# A minibinder against a nucleotide-diphospho-sugar transferase

The starting design is a 63-residue minibinder that lays a strand and a helix against a nucleotide-diphospho-sugar transferase from asterids. All structures and mutation effects here are computed, not measured.

Target: MYRDELETALDGASMANKTVIITIVNRAYTEGDKPMLDIFLDGFWLGENTRQLTNHLLVVAVDQTAFERCRFLRLHCYWLKTEGKDFANEKTFMSKDFIKMMWKRTHFLGDVLRRGYNFVFTVSQF

Starting binder: DPKFVIILNDDKDDPDALDEFLLQVKFLKMLLPELGIDVTKKEYRDSNGNLVVVFTEKDDDDQ

A model of the two together, with the target as the first chain:
Amino acid sequence: MYRDELETALDGASMANKTVIITIVNRAYTEGDKPMLDIFLDGFWLGENTRQLTNHLLVVAVDQTAFERCRFLRLHCYWLKTEGKDFANEKTFMSKDFIKMMWKRTHFLGDVLRRGYNFVFTVSQF
Amino acid sequence: DPKFVIILNDDKDDPDALDEFLLQVKFLKMLLPELGIDVTKKEYRDSNGNLVVVFTEKDDDDQ
Repeated sequence: MYRDELETALDGASMANKTVIITIVNRAYTEGDKPMLDIFLDGFWLGENTRQLTNHLLVVAVDQTAFERCRFLRLHCYWLKTEGKDFANEKTFMSKDFIKMMWKRTHFLGDVLRRGYNFVFTVSQF
Repeated sequence: DPKFVIILNDDKDDPDALDEFLLQVKFLKMLLPELGIDVTKKEYRDSNGNLVVVFTEKDDDDQ
């Protein structure tokens, strides 16, 4: 019964206790010589006991560019579709688009819970 | 035991990151009744200075 892309990604990333480490990224996190996503991953990779936690990291991309970068880095990836809105440059706190994005993120995290997973969600502001 | 955890790194004095963190916690808490999930919330700062919010499902023993 697990046929959709999200269930596949969650199952692939989860720990034995069904816990998934989740971060949500946009195109801005993947651009430049030292993308912020890569810096975030270096923290896992270079950490003394955290190197293997990247196997349990699900990177949720809110745009195609971030998704393609995630796939290039061979991480667990899920593309959260934003239904005709481009949130890649949304930075204005409490704007209409920011609030819509925050609710989209919230409903996504709620869906993860509805599917029976536990999660650790990191706010990715590197 | 936790159902979910939300973490904010505190290695930067970034007020926008804190506001986003608090809003995400608030929105999840508002959604939980629609999911049928009843939780207790615990907030603390870890040894690295990160803000950690832990939500644990309530037992039937709690009021």

The binder's first strand pairs with the target backbone at Phe119, Phe121 and Val123. Its first helix lies along the target helix bearing Met102, Thr106 and Leu113. Each mutant is made from, and compared with, the parent: the best design so far.

## The helix face and the strand's entrance

Histidine in place of binder Leu31 produces predicted binding equivalent to the parent's. Both side chains rest against target Thr106 and His107, suggesting that this spot tolerates a polar ring. Leucine stays.

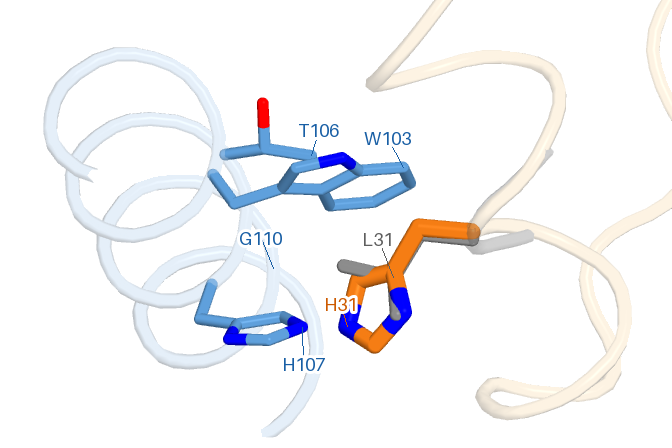
Histidine (orange) in place of Leu31 (gray), with target Thr106 and His107 (blue). Dashes in these pictures mark polar contacts in a single prediction; the text goes by what most predictions agree on, which may be fewer bonds.

The mutant with glutamate in place of Pro2, aspartate for Lys3, proline for Asp19 and serine for Leu31 is predicted to be a far worse binder and is dropped. It cannot be placed reliably, so its contacts are unknown. The parent's Lys3 hydrogen-bonds to target Asn118, and proline can disrupt a helix, but neither mutation can be singled out.

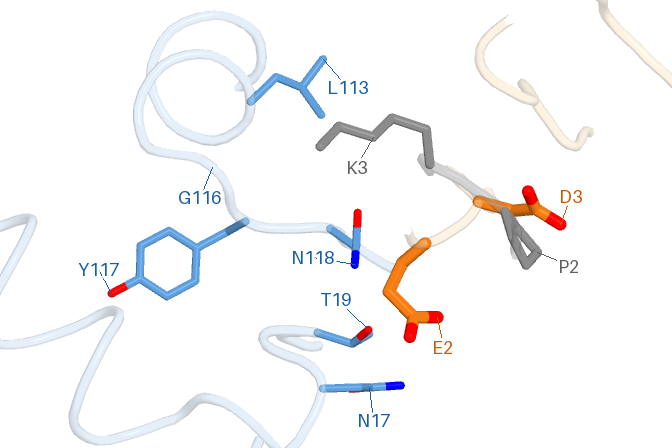
Glutamate for Pro2 and aspartate for Lys3, overlaid on the parent's pose near target Leu113 and Asn118.

With methionine in place of Gln24, the binder shows a loss of predicted affinity. Methionine still meets target Met102 and Phe121, but cannot reproduce the amide's hydrogen bonds to target Arg105 and Thr106. Binder Glu20 also loses its salt bridge to that arginine, and both it and binder Leu23 leave target Met102. Glutamine, which stays, appears to organize a small polar network.

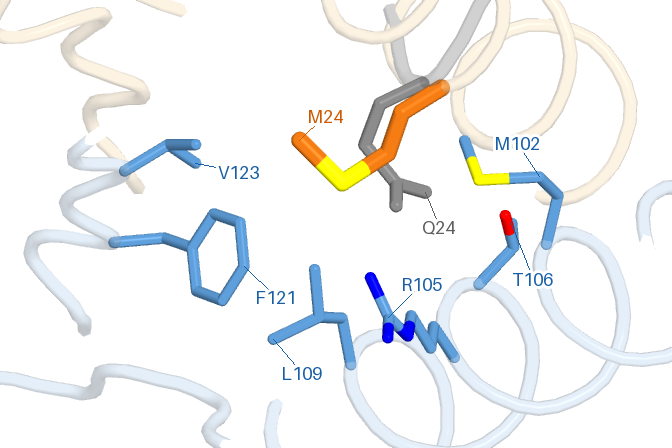
Methionine for Gln24, with target Met102, Arg105 and Thr106.

For the binder carrying methionine in place of Leu28, modelled association is favored, and this mutant becomes the parent. Both residues lie against target Thr106 and Leu109. The flexible, unbranched chain may fit better, though the unchanged partners leave the gain unexplained.

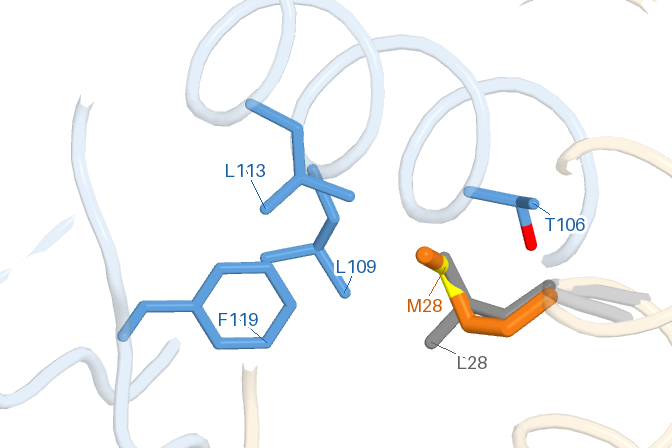
Methionine for Leu28, with target Thr106 and Leu109.

## The paired strand, its loops and the helix flanks

With isoleucine in place of Val5, proline for Asn9, and glutamate for both Met30 and Asp61, the mutant is predicted to bind more strongly. All four pass into the new parent, and none can take sole credit. Binder Ile5 keeps valine's backbone bonds and its contact with target Val120. Binder Pro9 only grazes the target, Glu30 largely gives up methionine's contact with target Trp103, and binder position 61 has no lasting partner.

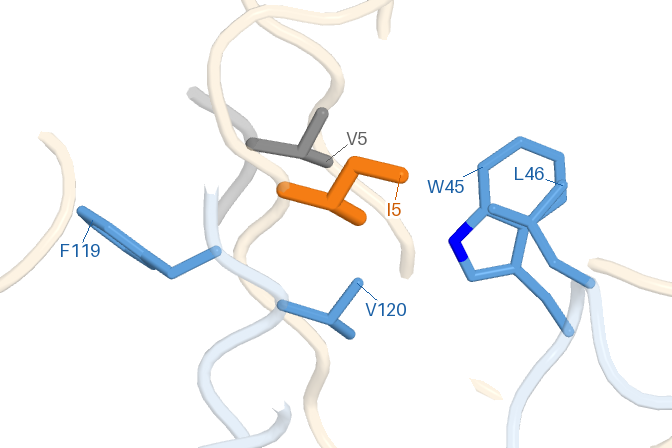
Isoleucine for Val5, with target Phe119 and Val120.

With glutamate in place of Pro9, proline for Lys12, alanine for Asp19 and tyrosine for Leu35, predicted affinity is compromised, and the parent stands. Binder Glu9 gains a backbone bond to target Val123, while the tyrosine trades target Leu113 for Arg114. The alanine retains target Phe93, and binder position 12 stays clear. Losing a leucine-to-leucine contact may outweigh the added bond.

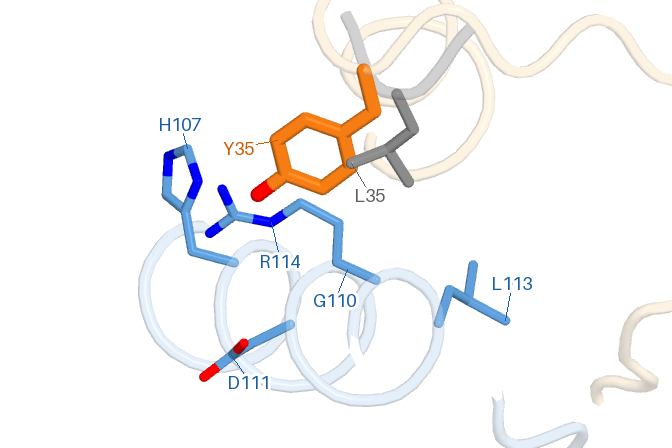
Tyrosine for Leu35, with target Gly110, Leu113 and Arg114.

Phenylalanine in place of Ile6, histidine for Lys12, methionine for Leu23 and leucine for Met28 together produce about the same predicted binding. The phenylalanine reaches target Leu109, Phe119 and Phe121, and the methionine spreads from target Met102 onto Phe93, Met94, Phe98 and Ile99. Undoing the earlier gain at binder position 28 may offset this broader hydrophobic coverage. None is kept.

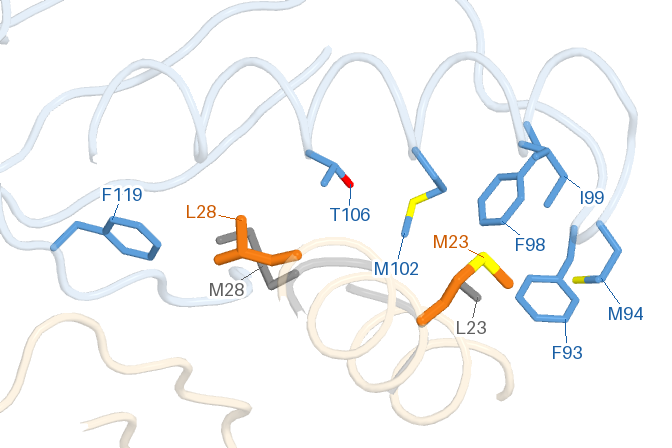
Methionine for Leu23 and leucine for Met28, with target Phe98, Met102 and Thr106.

The mutant with arginine in place of Pro2 is predicted to be a worse binder, so proline remains. Where proline only brushed target Asn118, arginine hydrogen-bonds to it and to the target backbone at Leu113 and Tyr117. However, binder Lys3 loses its bond to that asparagine, and binder Lys3 and Leu35 both leave target Leu113. The new contacts seem to displace more useful ones.

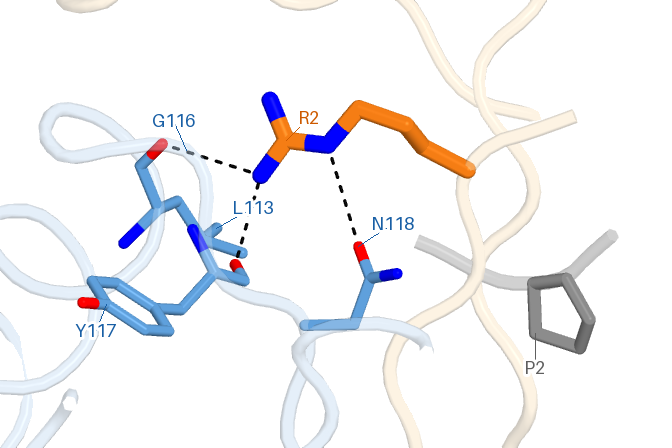
Arginine for Pro2, with the parent overlaid on the mutant's pose near target Leu113, Tyr117 and Asn118.

With methionine in place of Phe27, the binder shows essentially no change in computed affinity. Either residue covers target Ile99, Met102, Trp103 and Thr106, suggesting that hydrophobic bulk matters more here than aromaticity. The parent keeps phenylalanine.

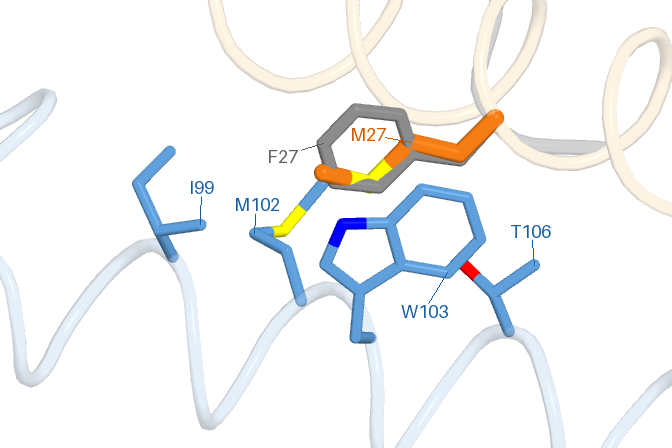
Methionine for Phe27, with target Ile99, Met102, Trp103 and Thr106.

For the binder carrying leucine in place of both Pro2 and Gln24, arginine for Pro9 and methionine for Asp19, modelled association is disfavored, and the parent is retained. Binder Leu2 and Arg9 pick up target Leu113 and Phe40, respectively, but binder Lys3 loses its backbone pairing with target Phe119. Binder Leu24, like methionine earlier, lacks glutamine's hydrogen bonds, which plausibly contributes.

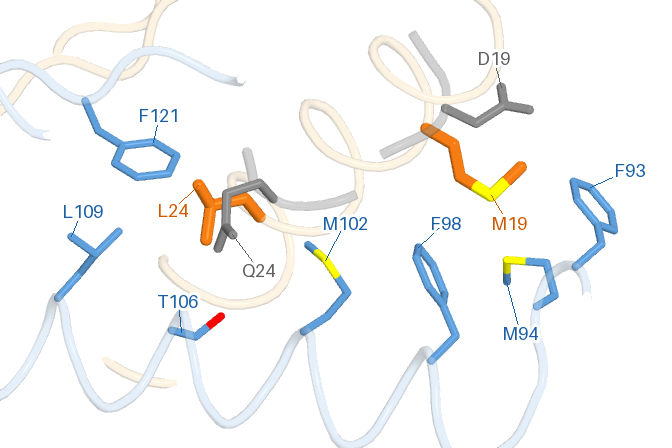
Leucine for Gln24 and methionine for Asp19, with target Phe93, Thr106 and Phe121.

With lysine in place of Ile5, valine for both Ile6 and Leu23, and alanine for Pro9, the mutant is expected to bind more weakly and is set aside. The contacts offer little explanation: lysine preserves the strand pairing, and binder Val23 even adds target Phe93 and Phe98. Possibly a charged chain suits the surface at target Val120 less well than isoleucine.

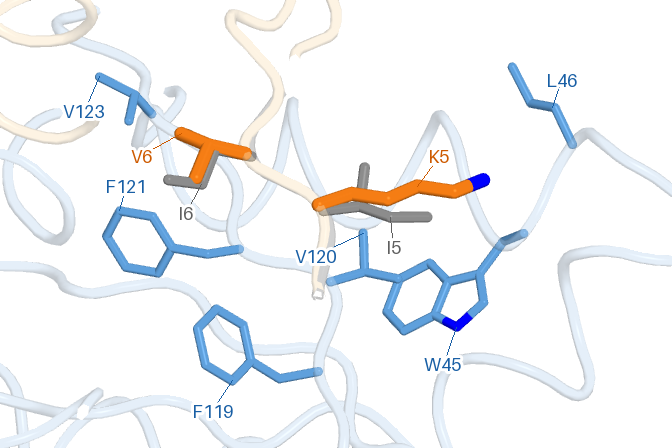
Lysine for Ile5 and valine for Ile6, with target Phe119, Val120 and Phe121.

## Around target Val123 and along the helix

With leucine in place of Phe21, lysine for Glu30, phenylalanine for Leu31 and isoleucine for Leu32, predicted affinity falls, so the parent continues. The new ring adds target Trp103, but binder position 21 shifts from target Val123 to Phe121. That valine also loses its backbone bond to binder Ile7 and its contacts with binder Leu8 and Glu20, suggesting that this end of the strand loosens.

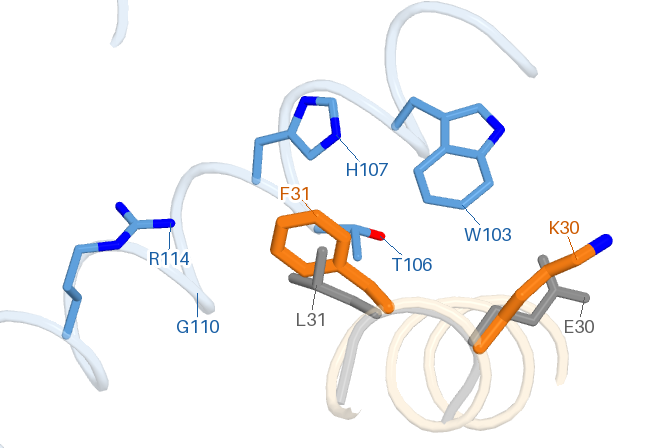
Phenylalanine for Leu31 and lysine for Glu30, with target Trp103, Thr106 and His107.

Carrying valine in place of Ile7, methionine for both Phe27 and Leu31, and asparagine for Tyr44, the binder shows a loss of computed affinity and is discarded. The shorter valine keeps the backbone bonds but no longer reaches target Phe44 and Val120. This is a plausible cause, since both methionines remain on the target helix and binder position 44 lies outside the interface.

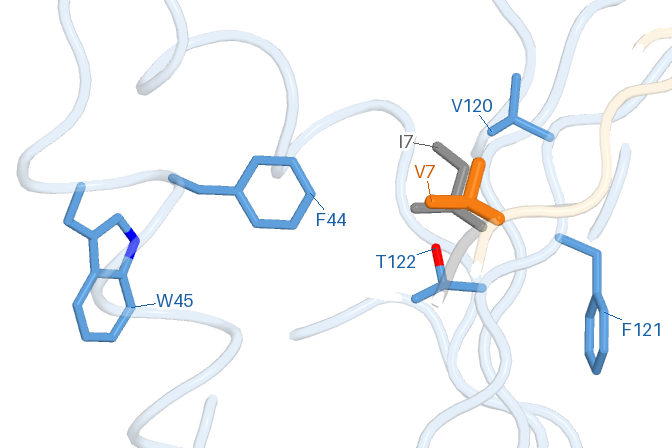
Valine for Ile7, with target Phe44 and Val120.

Phenylalanine in place of Lys3, tyrosine for Ile5, isoleucine for Met28 and methionine for Tyr44 produce much looser predicted binding, and none is adopted. The tyrosine maintains its backbone pairing, but the phenylalanine forfeits lysine's bonds to target Asn118 and Phe119. Binder Ile28 loses target Leu109, and binder Leu8 loses target Val123. Losses on both strand and helix may add up.

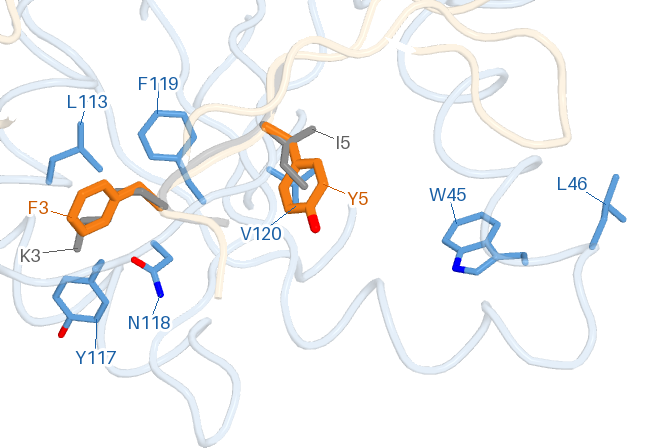
Tyrosine for Ile5 and phenylalanine for Lys3, with target Asn118, Phe119 and Val120.

The mutant with aspartate in place of Leu8 is predicted to be a worse binder, so leucine stays. Leucine sits against target Val123, which aspartate scarcely reaches. A short, charged side chain is probably a poor partner for this nonpolar surface.

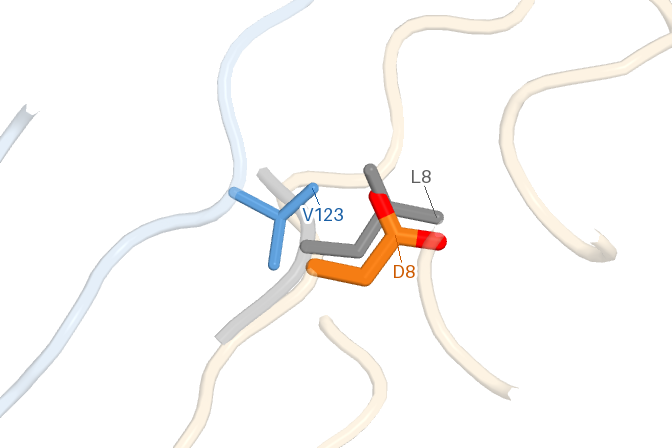
Aspartate for Leu8, with target Val123.

With valine in place of both Ile7 and Tyr44, and lysine for both Leu8 and Gln24, the binder shows a large loss of predicted affinity and is rejected. No dependable pose emerges. Judging from the parent, the mutations could weaken the strand's hydrophobic contacts and put a positive charge beside target Arg105.

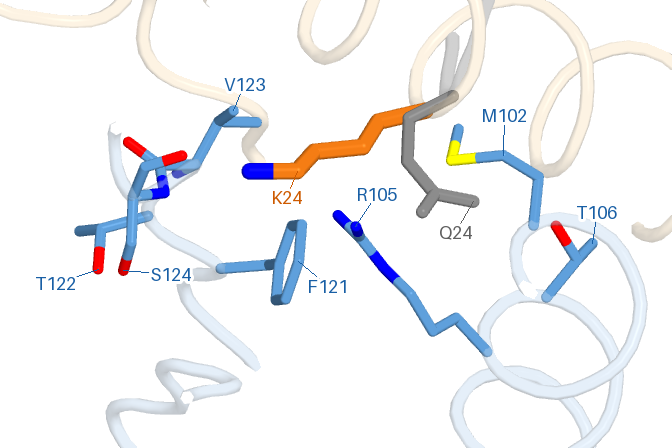
Lysine for Gln24, overlaid on the parent's pose near target Arg105 and Thr106.

For the binder carrying asparagine in place of Phe4, aspartate for Glu20, arginine for Met28 and tyrosine for Leu31, modelled association is strongly disfavored, leaving the parent in place. Its position is too uncertain to assign contacts. Polar residues may be poor substitutes against target Leu109, Leu113 and Phe119, and the shorter aspartate may struggle to reach target Arg105.

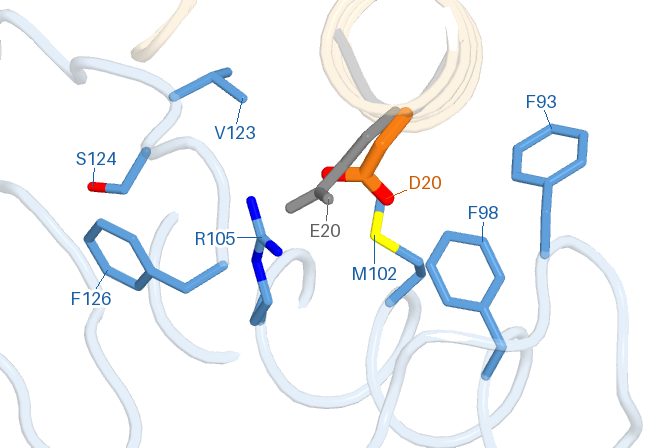
Aspartate for Glu20, overlaid on the parent's pose near target Phe98, Met102 and Arg105.

## The whole interface

The best design, predicted to bind better than the start, carries Ile5, Pro9, Met28, Glu30 and Glu61, and its interface is modelled with confidence.

Final binder: DPKFIIILPDDKDDPDALDEFLLQVKFMKELLPELGIDVTKKEYRDSNGNLVVVFTEKDDEDQ

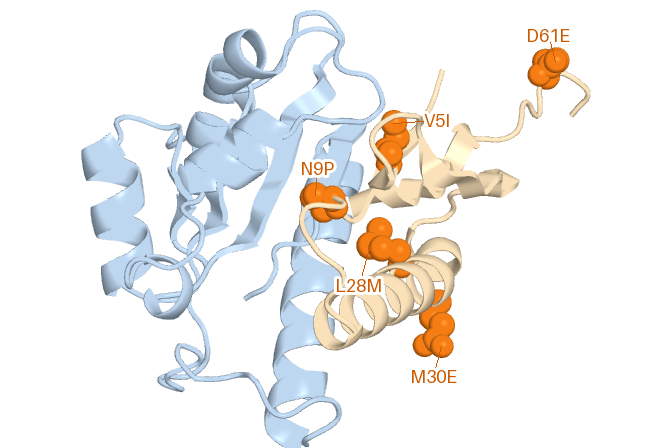
The final complex, with the target pale blue, the binder pale orange and mutated side chains as orange spheres.

The predictions favor a binder strand whose positions 3, 5 and 7 pair with the target backbone from Phe119 to Val123. Binder Lys3 should keep its bond to target Asn118, followed by hydrophobic side chains: Phe4, Ile5, Ile7 and Leu8.

On the binder helix, they favor Glu20 and Gln24 as polar partners for target Arg105, methionine at position 28, and leucine at 35 against target Leu113. Binder position 27 accepts phenylalanine or methionine, and 31 accepts leucine or histidine.

They argue against a hydrophobic replacement for binder Gln24, a charge at binder position 8, and new contacts that displace binder Lys3.